Interviewer: The target is Transposase IS116/IS110/IS902 C-terminal domain-containing protein, from Rhodobacterales.

Its sequence is: MLQAAAEPVLRARTVLREEYTVLGNLVRDLARADPICKLMMTMSGVGTVVALTVRSAIDDPGRFRSSKDVGPWVGLTPRRNQSGEKDVVGSITKAGDVALRVALFQAATVMLSRGKNNWLTAWALRVAQRRGKKRATVALARRIGVVLHRMWVDETEFCYTRAASTGAKKV

The starting binder is: MSLDEFIEEMGRGDPNDPEDIARRQRAIHRFYREAYGIDVSDVPIPDLFTTEELRGFHHLLNLIRKMRQ

In silico complex, binder last:
């Protein structure tokens, strides 16, 4: 019967929803158990999925000589290419870069819409005055990646009032 | 197919590569049949799941796989 043929699809979708919840809880637990992800989640807009995405994509923070190198690596920087169908130099990088860019953009969006005011949001608002909201959100997403890497390297939490490179207090 | 094998098959590769997409679709059909006794092998994957659901699954599974390295 046609009804009997539809029943397996309905069960499959029910299983999908249940498994998605189970996987989400597992990702959450992995992020909460990871010291690096816990540091990253101190930043507004960075939850468990974003933190684990950034952590796993970078993998080794020492791969960058400076945290500023994270921005170009993420691929939120405008490309310079043309000429052919294939562009060995300026082409899209690996699949992990796509997921990372999505995660950082989501973090920026959440930070701007629901986050506590901080120096990053203040900076992003100034960018928006010159370049519009969309470009400011992309710029903020790249800056978040740089800041998260610096927090990882320095083993520091997010500082809401100033940039990560703080001056040492002299005695 | 064990859950660990499923996680590996779904998590690896390029989310946008047609060959990897096809491989994941076959893994989904096999996993449902073997783990749950649900035979949907004759149902196209777009009729089972939205693109957003599949992308979300792949991402979560890939995160778990990478963190277990």
């Amino acid at each position: 019967m046609l009804q009997a043929a539809a029943e397996p699809v309905l069960r499959a979708r029910t299983v999908l929803r249940e498994e998605y919840t189970v996987l989400g809880n597992l990702v959450r637990d992995l992020a909460r158990a990871d010291p690096i992800c816990k540091l990253m989640m101190t930043m507004s807009g960075v939850g468990t999925v974003v933190a684990l995405t950034v952590r796993s994509a970078i993998d080794d923070p020492g791969r960058f000589r400076s945290s500023k190198d994270v921005g170009p690596w993420v691929g939120l920087t405008p490309r310079r290419n043309q000429s052919g169908e294939k562009d060995v130099v300026g082409s899209i990088t690996k699949a992990g870069d796509v997921a990372l860019r999505v995660a950082l953009f989501q973090a920026a969006t959440v930070m701007l819409s629901r986050g506590k005011n901080n120096w990053l949001t203040a900076w992003a608002l100034r960018v928006a005055q010159r370049r519009g909201k969309k470009r400011a959100t992309v710029a903020l997403a790249r800056r978040i990646g740089v800041v998260l890497h610096r927090m990882w390297v320095d083993e520091t939490e997010f500082c809401y009032t100033r940039a990560a490179s703080t001056g040492a207090k002299k005695v | 197919m064990s859950l660990d094998e499923f996680i590996e098959e779904m998590g690896r590769g390029d989310p946008n590569d047609p060959e990897d997409i096809a491989r994941r679709q076959r893994a989904i059909h096999r996993f449902y049949r073997e783990a749950y006794g649900i035979d949907v092998s004759d149902v196209p994957i777009p009729d089972l799941f939205t693109t957003e659901e599949l992308r979300g699954f792949h991402h979560l599974l890939n995160l778990i796989r990478k963190m277990r390295q």

All structures and effects on binding here are computed, not measured. What does the change I38M do, in a loop of the binder?

Designer: Predicted affinity stays about level. The binder's Ile38 rests against target Arg11, and methionine keeps that contact while also reaching Ala12. The extra reach brings no evident benefit, so the starting design remains the current lead.

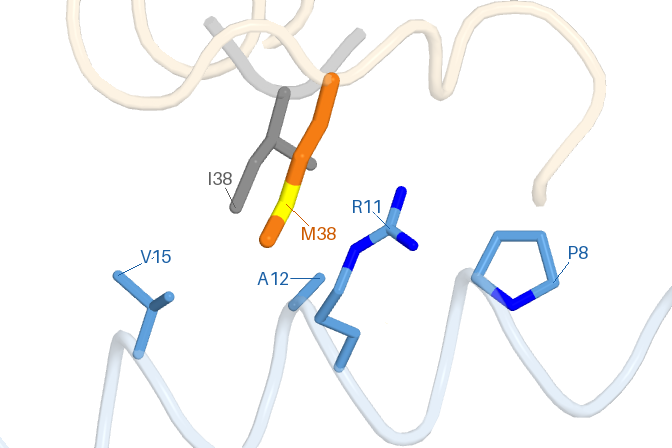
I38M is shown near target Pro8, Arg11, Ala12 and Val15, with the old side chain gray, the new one orange and target residues blue. Only one of the repeated predictions is pictured each time, with dashes for its possible hydrogen bonds; some don't hold up in repeat predictions, and the text doesn't count them.

Interviewer: What about L63F, in helix 3?

Designer: That variant is less likely to bind, by the model. The binder's Leu63 sits against target Leu52. A phenyl ring may be too bulky there, but the variant cannot be placed reliably, so that is only an inference. Leucine stays.

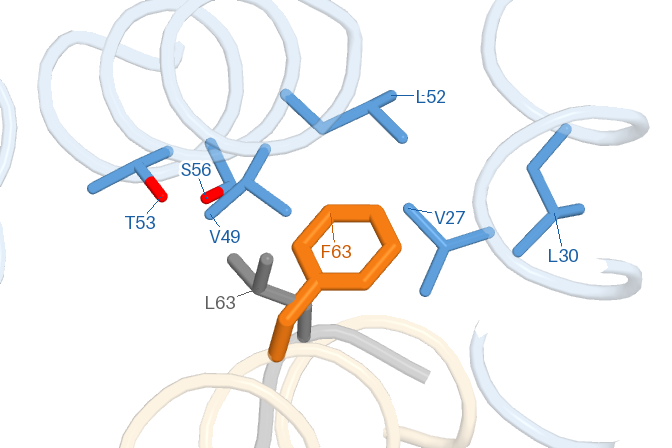
L63F is shown with target Val27, Leu30, Val49, Leu52, Thr53 and Ser56.

Interviewer: And M67L, a turn further along?

Designer: Predicted affinity falls, and the change is dropped. The binder's Met67 lies against target Leu30, Asp34, Leu52 and Arg55. Shorter, branched leucine may lack the reach for that patch, though there is no dependable structure to show it.

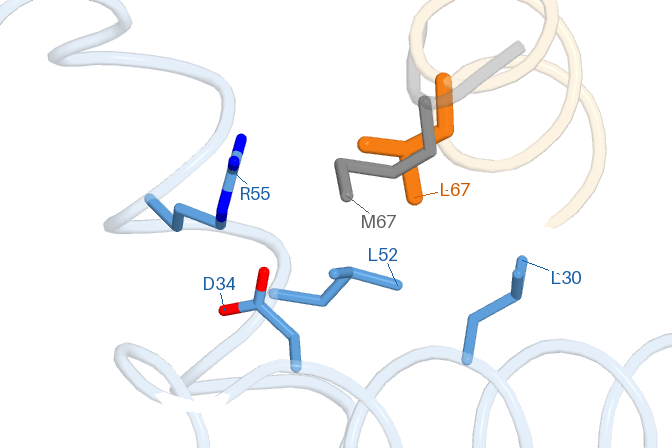
M67L is shown beside target Leu30, Asp34, Leu52 and Arg55.

Interviewer: How does R68I fare, next door?

Designer: It lowers predicted affinity, so arginine stays. The binder's Arg68 only grazes target Leu26, and the variant's placement is uncertain. The contacts don't explain this result.

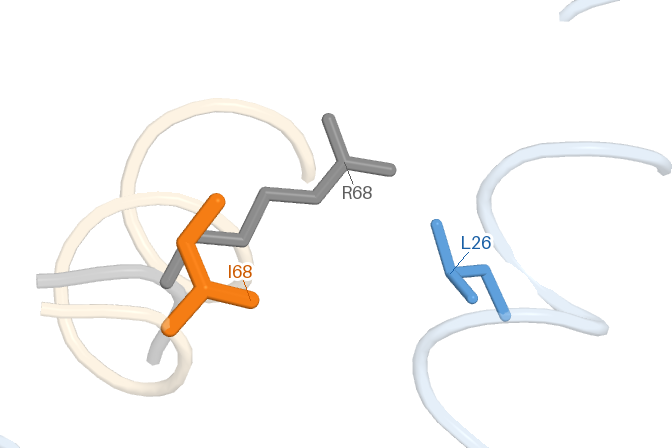
R68I is shown with target Leu26.

Interviewer: What happens with A35K, in helix 2?

Designer: Predicted affinity rises, and this variant becomes the current lead. Alanine makes no lasting contact, whereas lysine forms a salt bridge with target Glu19. The binder's Phe31 also settles against that glutamate. A long, positive side chain plausibly suits this acidic spot on the target helix.

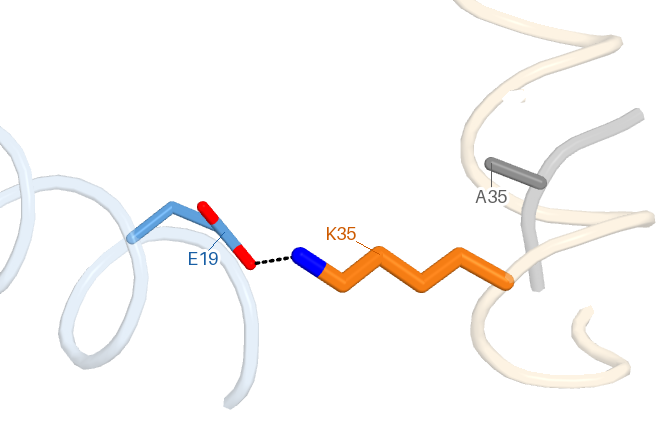
A35K is shown with target Glu19.

Interviewer: What about V40M in the loop together with R55I in helix 3?

Designer: By the model, the pair makes binding less likely, and neither is kept. The binder's Val40 rests on target Pro8, while methionine merely brushes Ala12. Binder Arg55 skims target Val98, and isoleucine has no steady partner. Elsewhere, binder Leu48 gains target Ala12, but binder Ile64 loses target Leu30. Either change could be responsible.

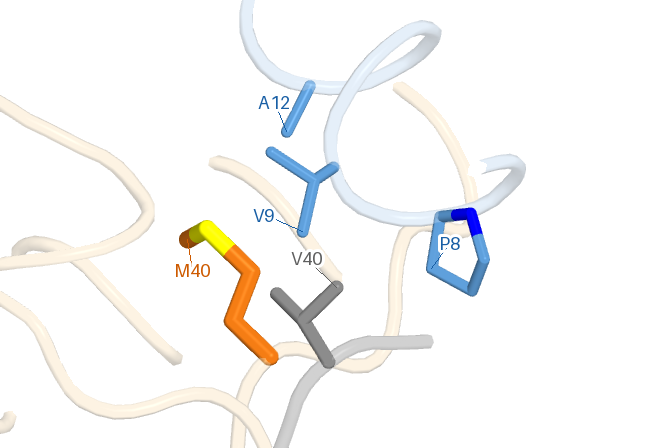
V40M is shown near target Pro8, Val9 and Ala12.

Interviewer: And Y36L in helix 2 with E53N in helix 3?

Designer: Predicted affinity falls sharply. In the current lead, Tyr36 lies against target Val15 and Glu19 and hydrogen-bonds to the latter. Binder Glu53 forms a salt bridge with target Arg13 and touches Leu16. Leucine's side chain cannot hydrogen-bond and asparagine has no charge, so both polar links are presumably lost. With no reliable structure and two changes at once, the cause stays open. Both are dropped.

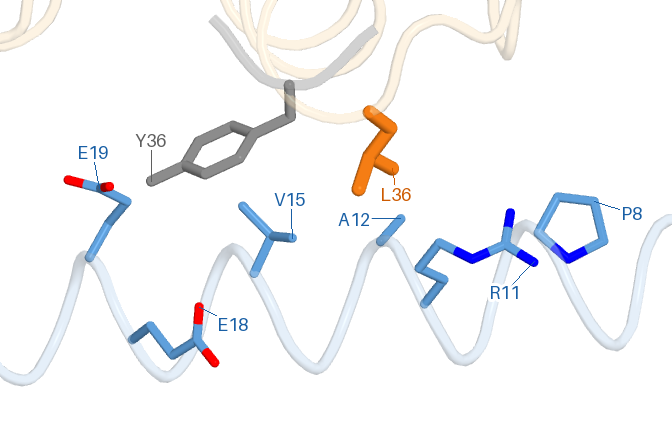
Y36L is shown with target Pro8, Arg11, Ala12, Val15, Glu18 and Glu19.

Interviewer: What does H59Q do, in helix 3?

Designer: The variant is about as likely to bind, by the model, and the current lead stands. Binder His59 hydrogen-bonds to target Thr53 and nestles against it and Ala99, while glutamine only grazes Val49. Binder Leu60 also loses target Val49, and binder Lys66 loses a hydrogen bond to the backbone of target Ser56. The contacts don't explain why those losses are tolerated.

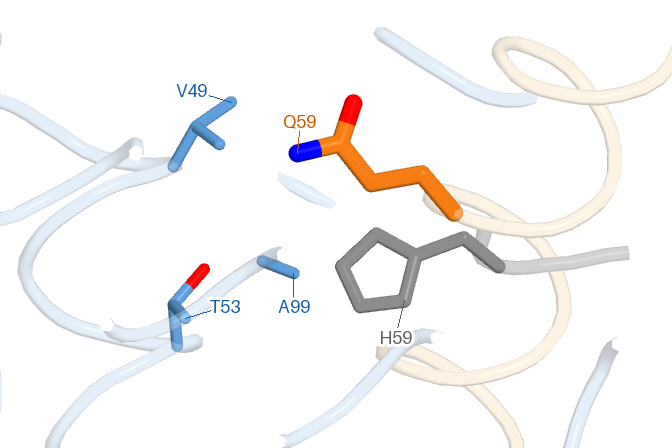
H59Q is shown beside target Val49, Thr53 and Ala99.

Interviewer: How about Y32L, in helix 2?

Designer: Predicted affinity rises a great deal, making this the current lead. Tyrosine touches target Ala12 and Val15 and hydrogen-bonds to the Ala12 backbone. Leucine sits against Ala12 and Leu16 instead. Binder Ile28 now meets target Leu16, and binder Ile38 meets target Val15, although binder Glu53 leaves Leu16 and binder Lys66 loses its bond to target Ser56. The smaller side chain probably lets helix 2 fit this nonpolar patch more closely, outweighing the lost hydrogen bonds.

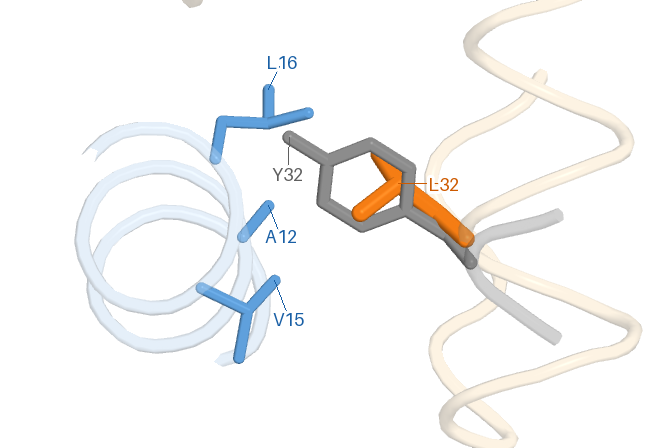
Y32L is shown with target Ala12, Val15 and Leu16.

Interviewer: What comes of I64E, in helix 3?

Designer: The model makes that variant far less likely to bind, so isoleucine stays. Binder Ile64 fits against target Leu26, Val27 and Leu30, whereas glutamate scarcely reaches the two leucines. A charged group is costly to bury among hydrocarbon side chains, which is the likely problem. Binder Ile38 also loses target Pro8, and a new salt bridge from binder Glu53 to target Arg17 does not compensate.

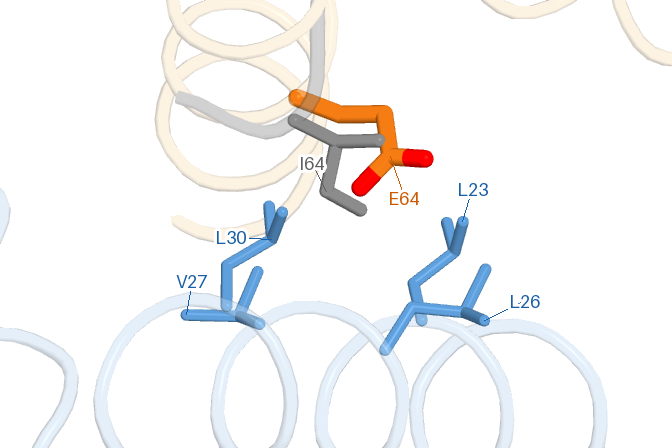
I64E is shown near target Leu23, Leu26, Val27 and Leu30.

Interviewer: And I38A in the loop with F57L in helix 3?

Designer: There is a large fall in predicted affinity, and neither is kept. Binder Ile38 covers target Pro8, Arg11, Ala12 and Val15, but alanine holds none of them. Binder Phe57 spans target Leu16, Glu19, Tyr20 and Leu23, while leucine retains only Tyr20. Nearby contacts shift too, with binder Ile28 losing target Leu16 and binder Leu32 losing target Ala12. Reduced nonpolar bulk seems the cause, though each change's share is unknown.

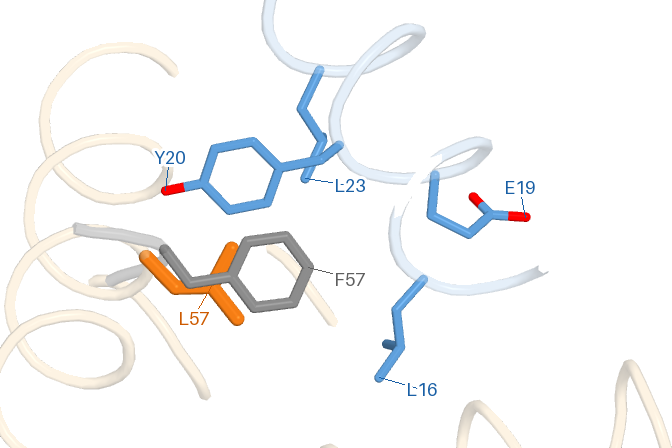
F57L is shown with target Leu16, Glu19, Tyr20 and Leu23.

Interviewer: What does Y36H do?

Designer: Predicted affinity hardly moves, and tyrosine stays. Histidine keeps target Val15 but gives up the packing and hydrogen bond with Glu19. Binder Lys35 loses its salt bridge and binder Ile38 loses target Pro8, while binder Leu32 gains target Val15. Either that new packing compensates, or the links to Glu19 matter less than A35K suggests.

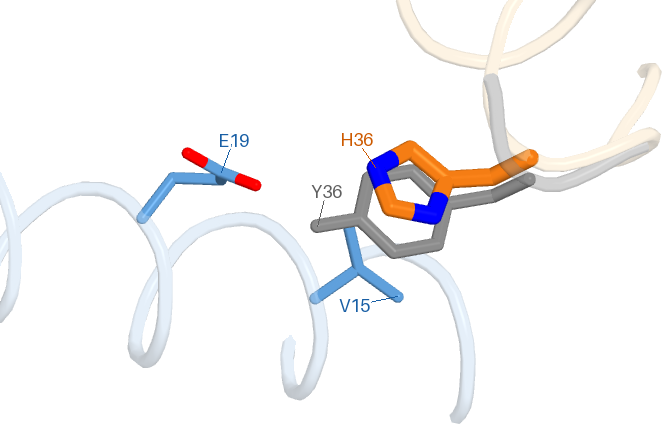
Y36H is shown beside target Val15 and Glu19.

Interviewer: How does H59Q fare now that the current lead has Leu32?

Designer: This time predicted affinity falls, so histidine stays. Glutamine again trades the hold on target Thr53 and Ala99 for a faint touch on Val49. Binder Leu60 and Leu63 gain target Gly24 and Val49 respectively, and binder Phe57 loses target Glu19. The local loss is the same as before, so its cost seems to depend on the rest of the interface.

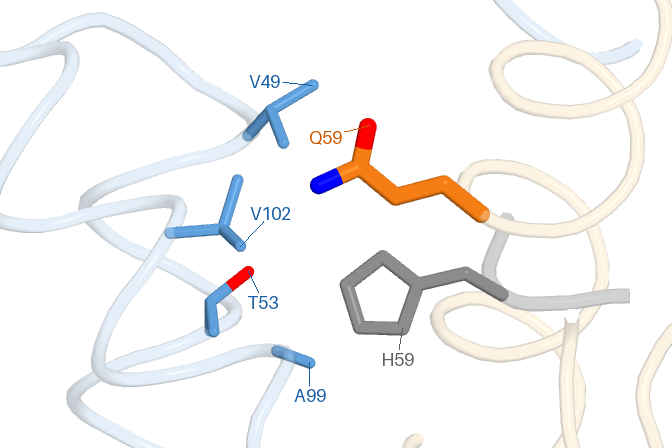
H59Q is shown with target Val49, Thr53, Ala99 and Val102.

Interviewer: What about F49L, in the loop before helix 3?

Designer: It is more likely to bind, by the model, and becomes the current lead. Both side chains rest on target Leu16, while binder Ile38 loses target Pro8 and binder Phe57 loses target Glu19. Leucine may fit the loop more easily, but the contacts don't account for the gain.

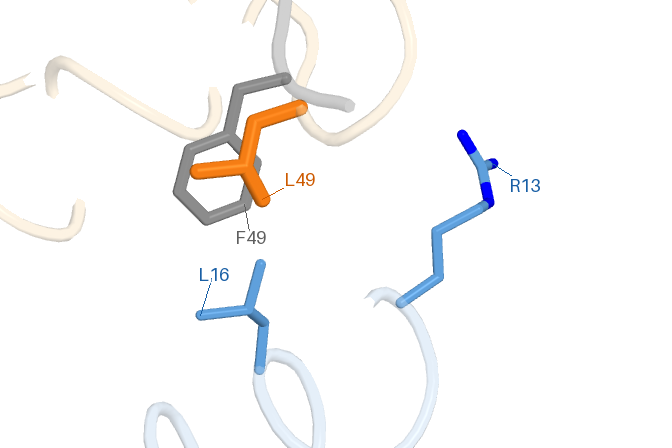
F49L is shown near target Arg13 and Leu16.

Interviewer: And I28V with Y36H, both in helix 2?

Designer: Together they lower predicted affinity and are dropped. Valine still touches target Leu16, and histidine here keeps tyrosine's contacts with target Val15 and Glu19, including the hydrogen bond. Binder Lys35 loses its salt bridge and binder Pro15 leaves target Ala95, while binder Leu32, Leu60 and Met67 gain contacts. This variant alone cannot say which change is responsible.

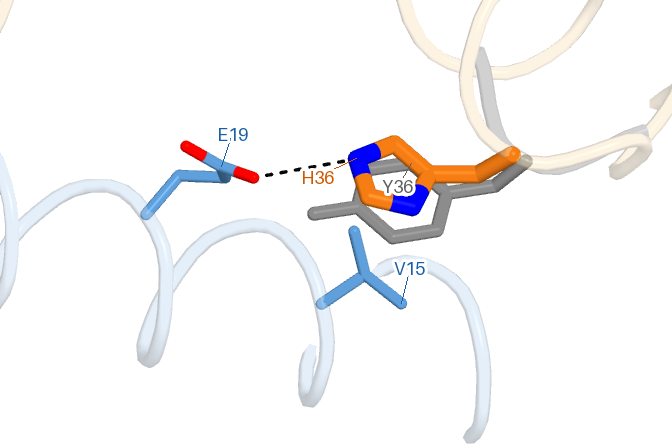
Y36H, from the variant with I28V, is shown with target Val15 and Glu19.

Interviewer: Then what does Y36H do alone on this current lead?

Designer: Predicted affinity is essentially unchanged, and tyrosine is retained. Histidine touches only target Val15, which binder Leu32 also gains, and the binder's Lys35 and Pro15 lose the same contacts as in the pair. That points to I28V as the costly change, at least alongside histidine, perhaps because valine fills less space against target Leu16.

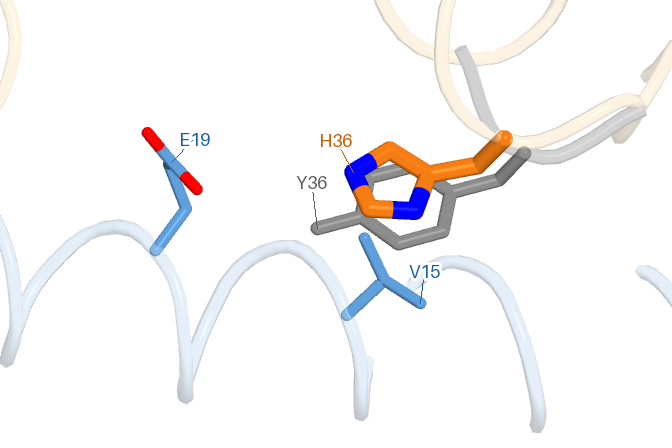
Y36H is shown next to target Val15 and Glu19.

Interviewer: What happens with the loop changes P15E and P46S?

Designer: By the model, binding is neither more nor less likely, so the current lead stands. Binder Pro15 rests on target Ala95, whereas glutamate just brushes Val98. Position 46 has no steady contact either way. Binder Lys66 gains target Ser56 as binder Met67 loses target Leu30. Neither proline appears central to the interface.

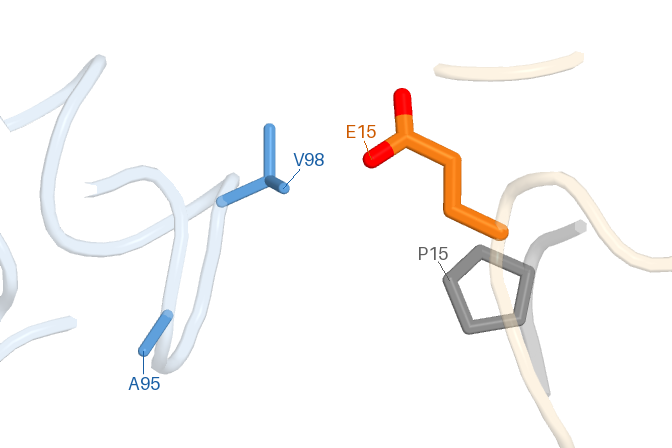
P15E is shown with target Ala95 and Val98.

Interviewer: How about L63H?

Designer: Predicted affinity falls steeply, and leucine stays. Histidine still meets target Leu52, but binder His59 loses both its packing and its hydrogen bond with target Thr53. New contacts from binder Leu60 to target Gly24 and binder Met67 to target Asp34 don't make up for it. Taken with L63F, this suggests that a rigid ring fits poorly here, and histidine's polarity may add to the cost.

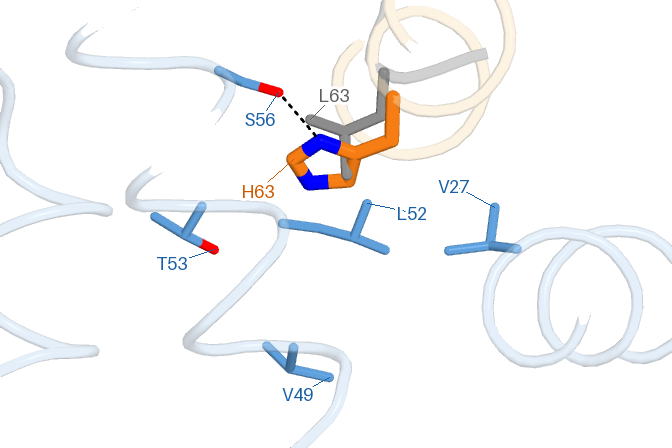
L63H is shown near target Val27, Val49, Leu52, Thr53 and Ser56.

Interviewer: And L61S with M67R, both in helix 3?

Designer: Predicted affinity rises, and both enter the current lead. Arginine keeps methionine's contacts with target Leu30 and Leu52 and adds a salt bridge to Asp34, despite the like charge of target Arg55 nearby. Serine largely gives up leucine's contact with target Leu23, which binder Ile7 in helix 1 now touches. Arginine's long stem and charged tip plausibly suit this mixed patch, consistent with shorter leucine faring worse, but neither change can be credited alone.

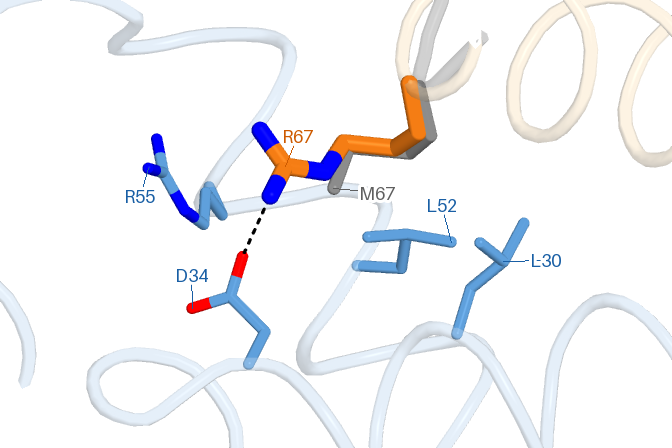
M67R is shown with target Leu30, Asp34, Leu52 and Arg55.

Interviewer: Which design ranks highest overall?

Designer: That variant, which carries Y32L, A35K, F49L, L61S and M67R. Its predicted affinity is far above the starting design's, and its interface is modelled with confidence.

Its sequence is: MSLDEFIEEMGRGDPNDPEDIARRQRAIHRFLREKYGIDVSDVPIPDLLTTEELRGFHHLSNLIRKRRQ

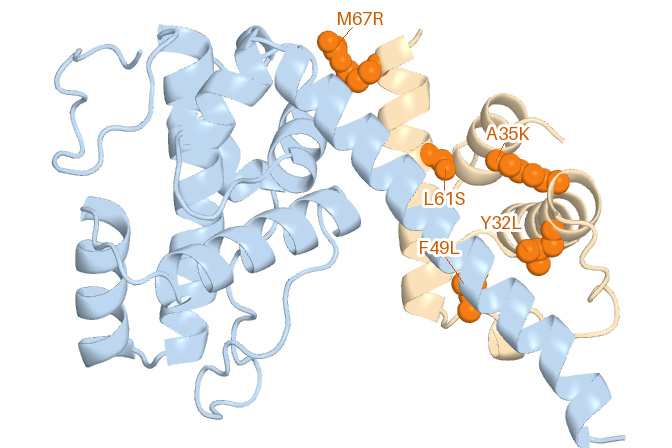
The whole final complex is shown with the target pale blue, the binder pale orange and the side chains that differ from the start as orange spheres.

Interviewer: What does this target want from a binder?

Designer: The predictions favor well-fitted nonpolar side chains along the target's helices. Around target Ala12, Val15 and Leu16, they prefer leucine to the aromatic residues at binder positions 32 and 49, supported by Ile28 and a sizeable side chain at 38. In helix 3, binder Phe57, Leu60, Leu63 and Ile64 cover the surface running from target Leu16 to Leu30 and across to Val49 and Leu52.

They favor polar groups where the target offers a partner: binder Lys35 and tyrosine or histidine at 36 near target Glu19, binder His59 at target Thr53, and binder Arg67, accompanied by Ser61, at target Asp34.

They disfavor a ring at binder position 63, a negative charge at 64, leucine at 67 and isoleucine at 68. Shrinking 38 and 57 together, or removing the ring at 36 along with the charge at 53, is also predicted to cost a great deal of affinity.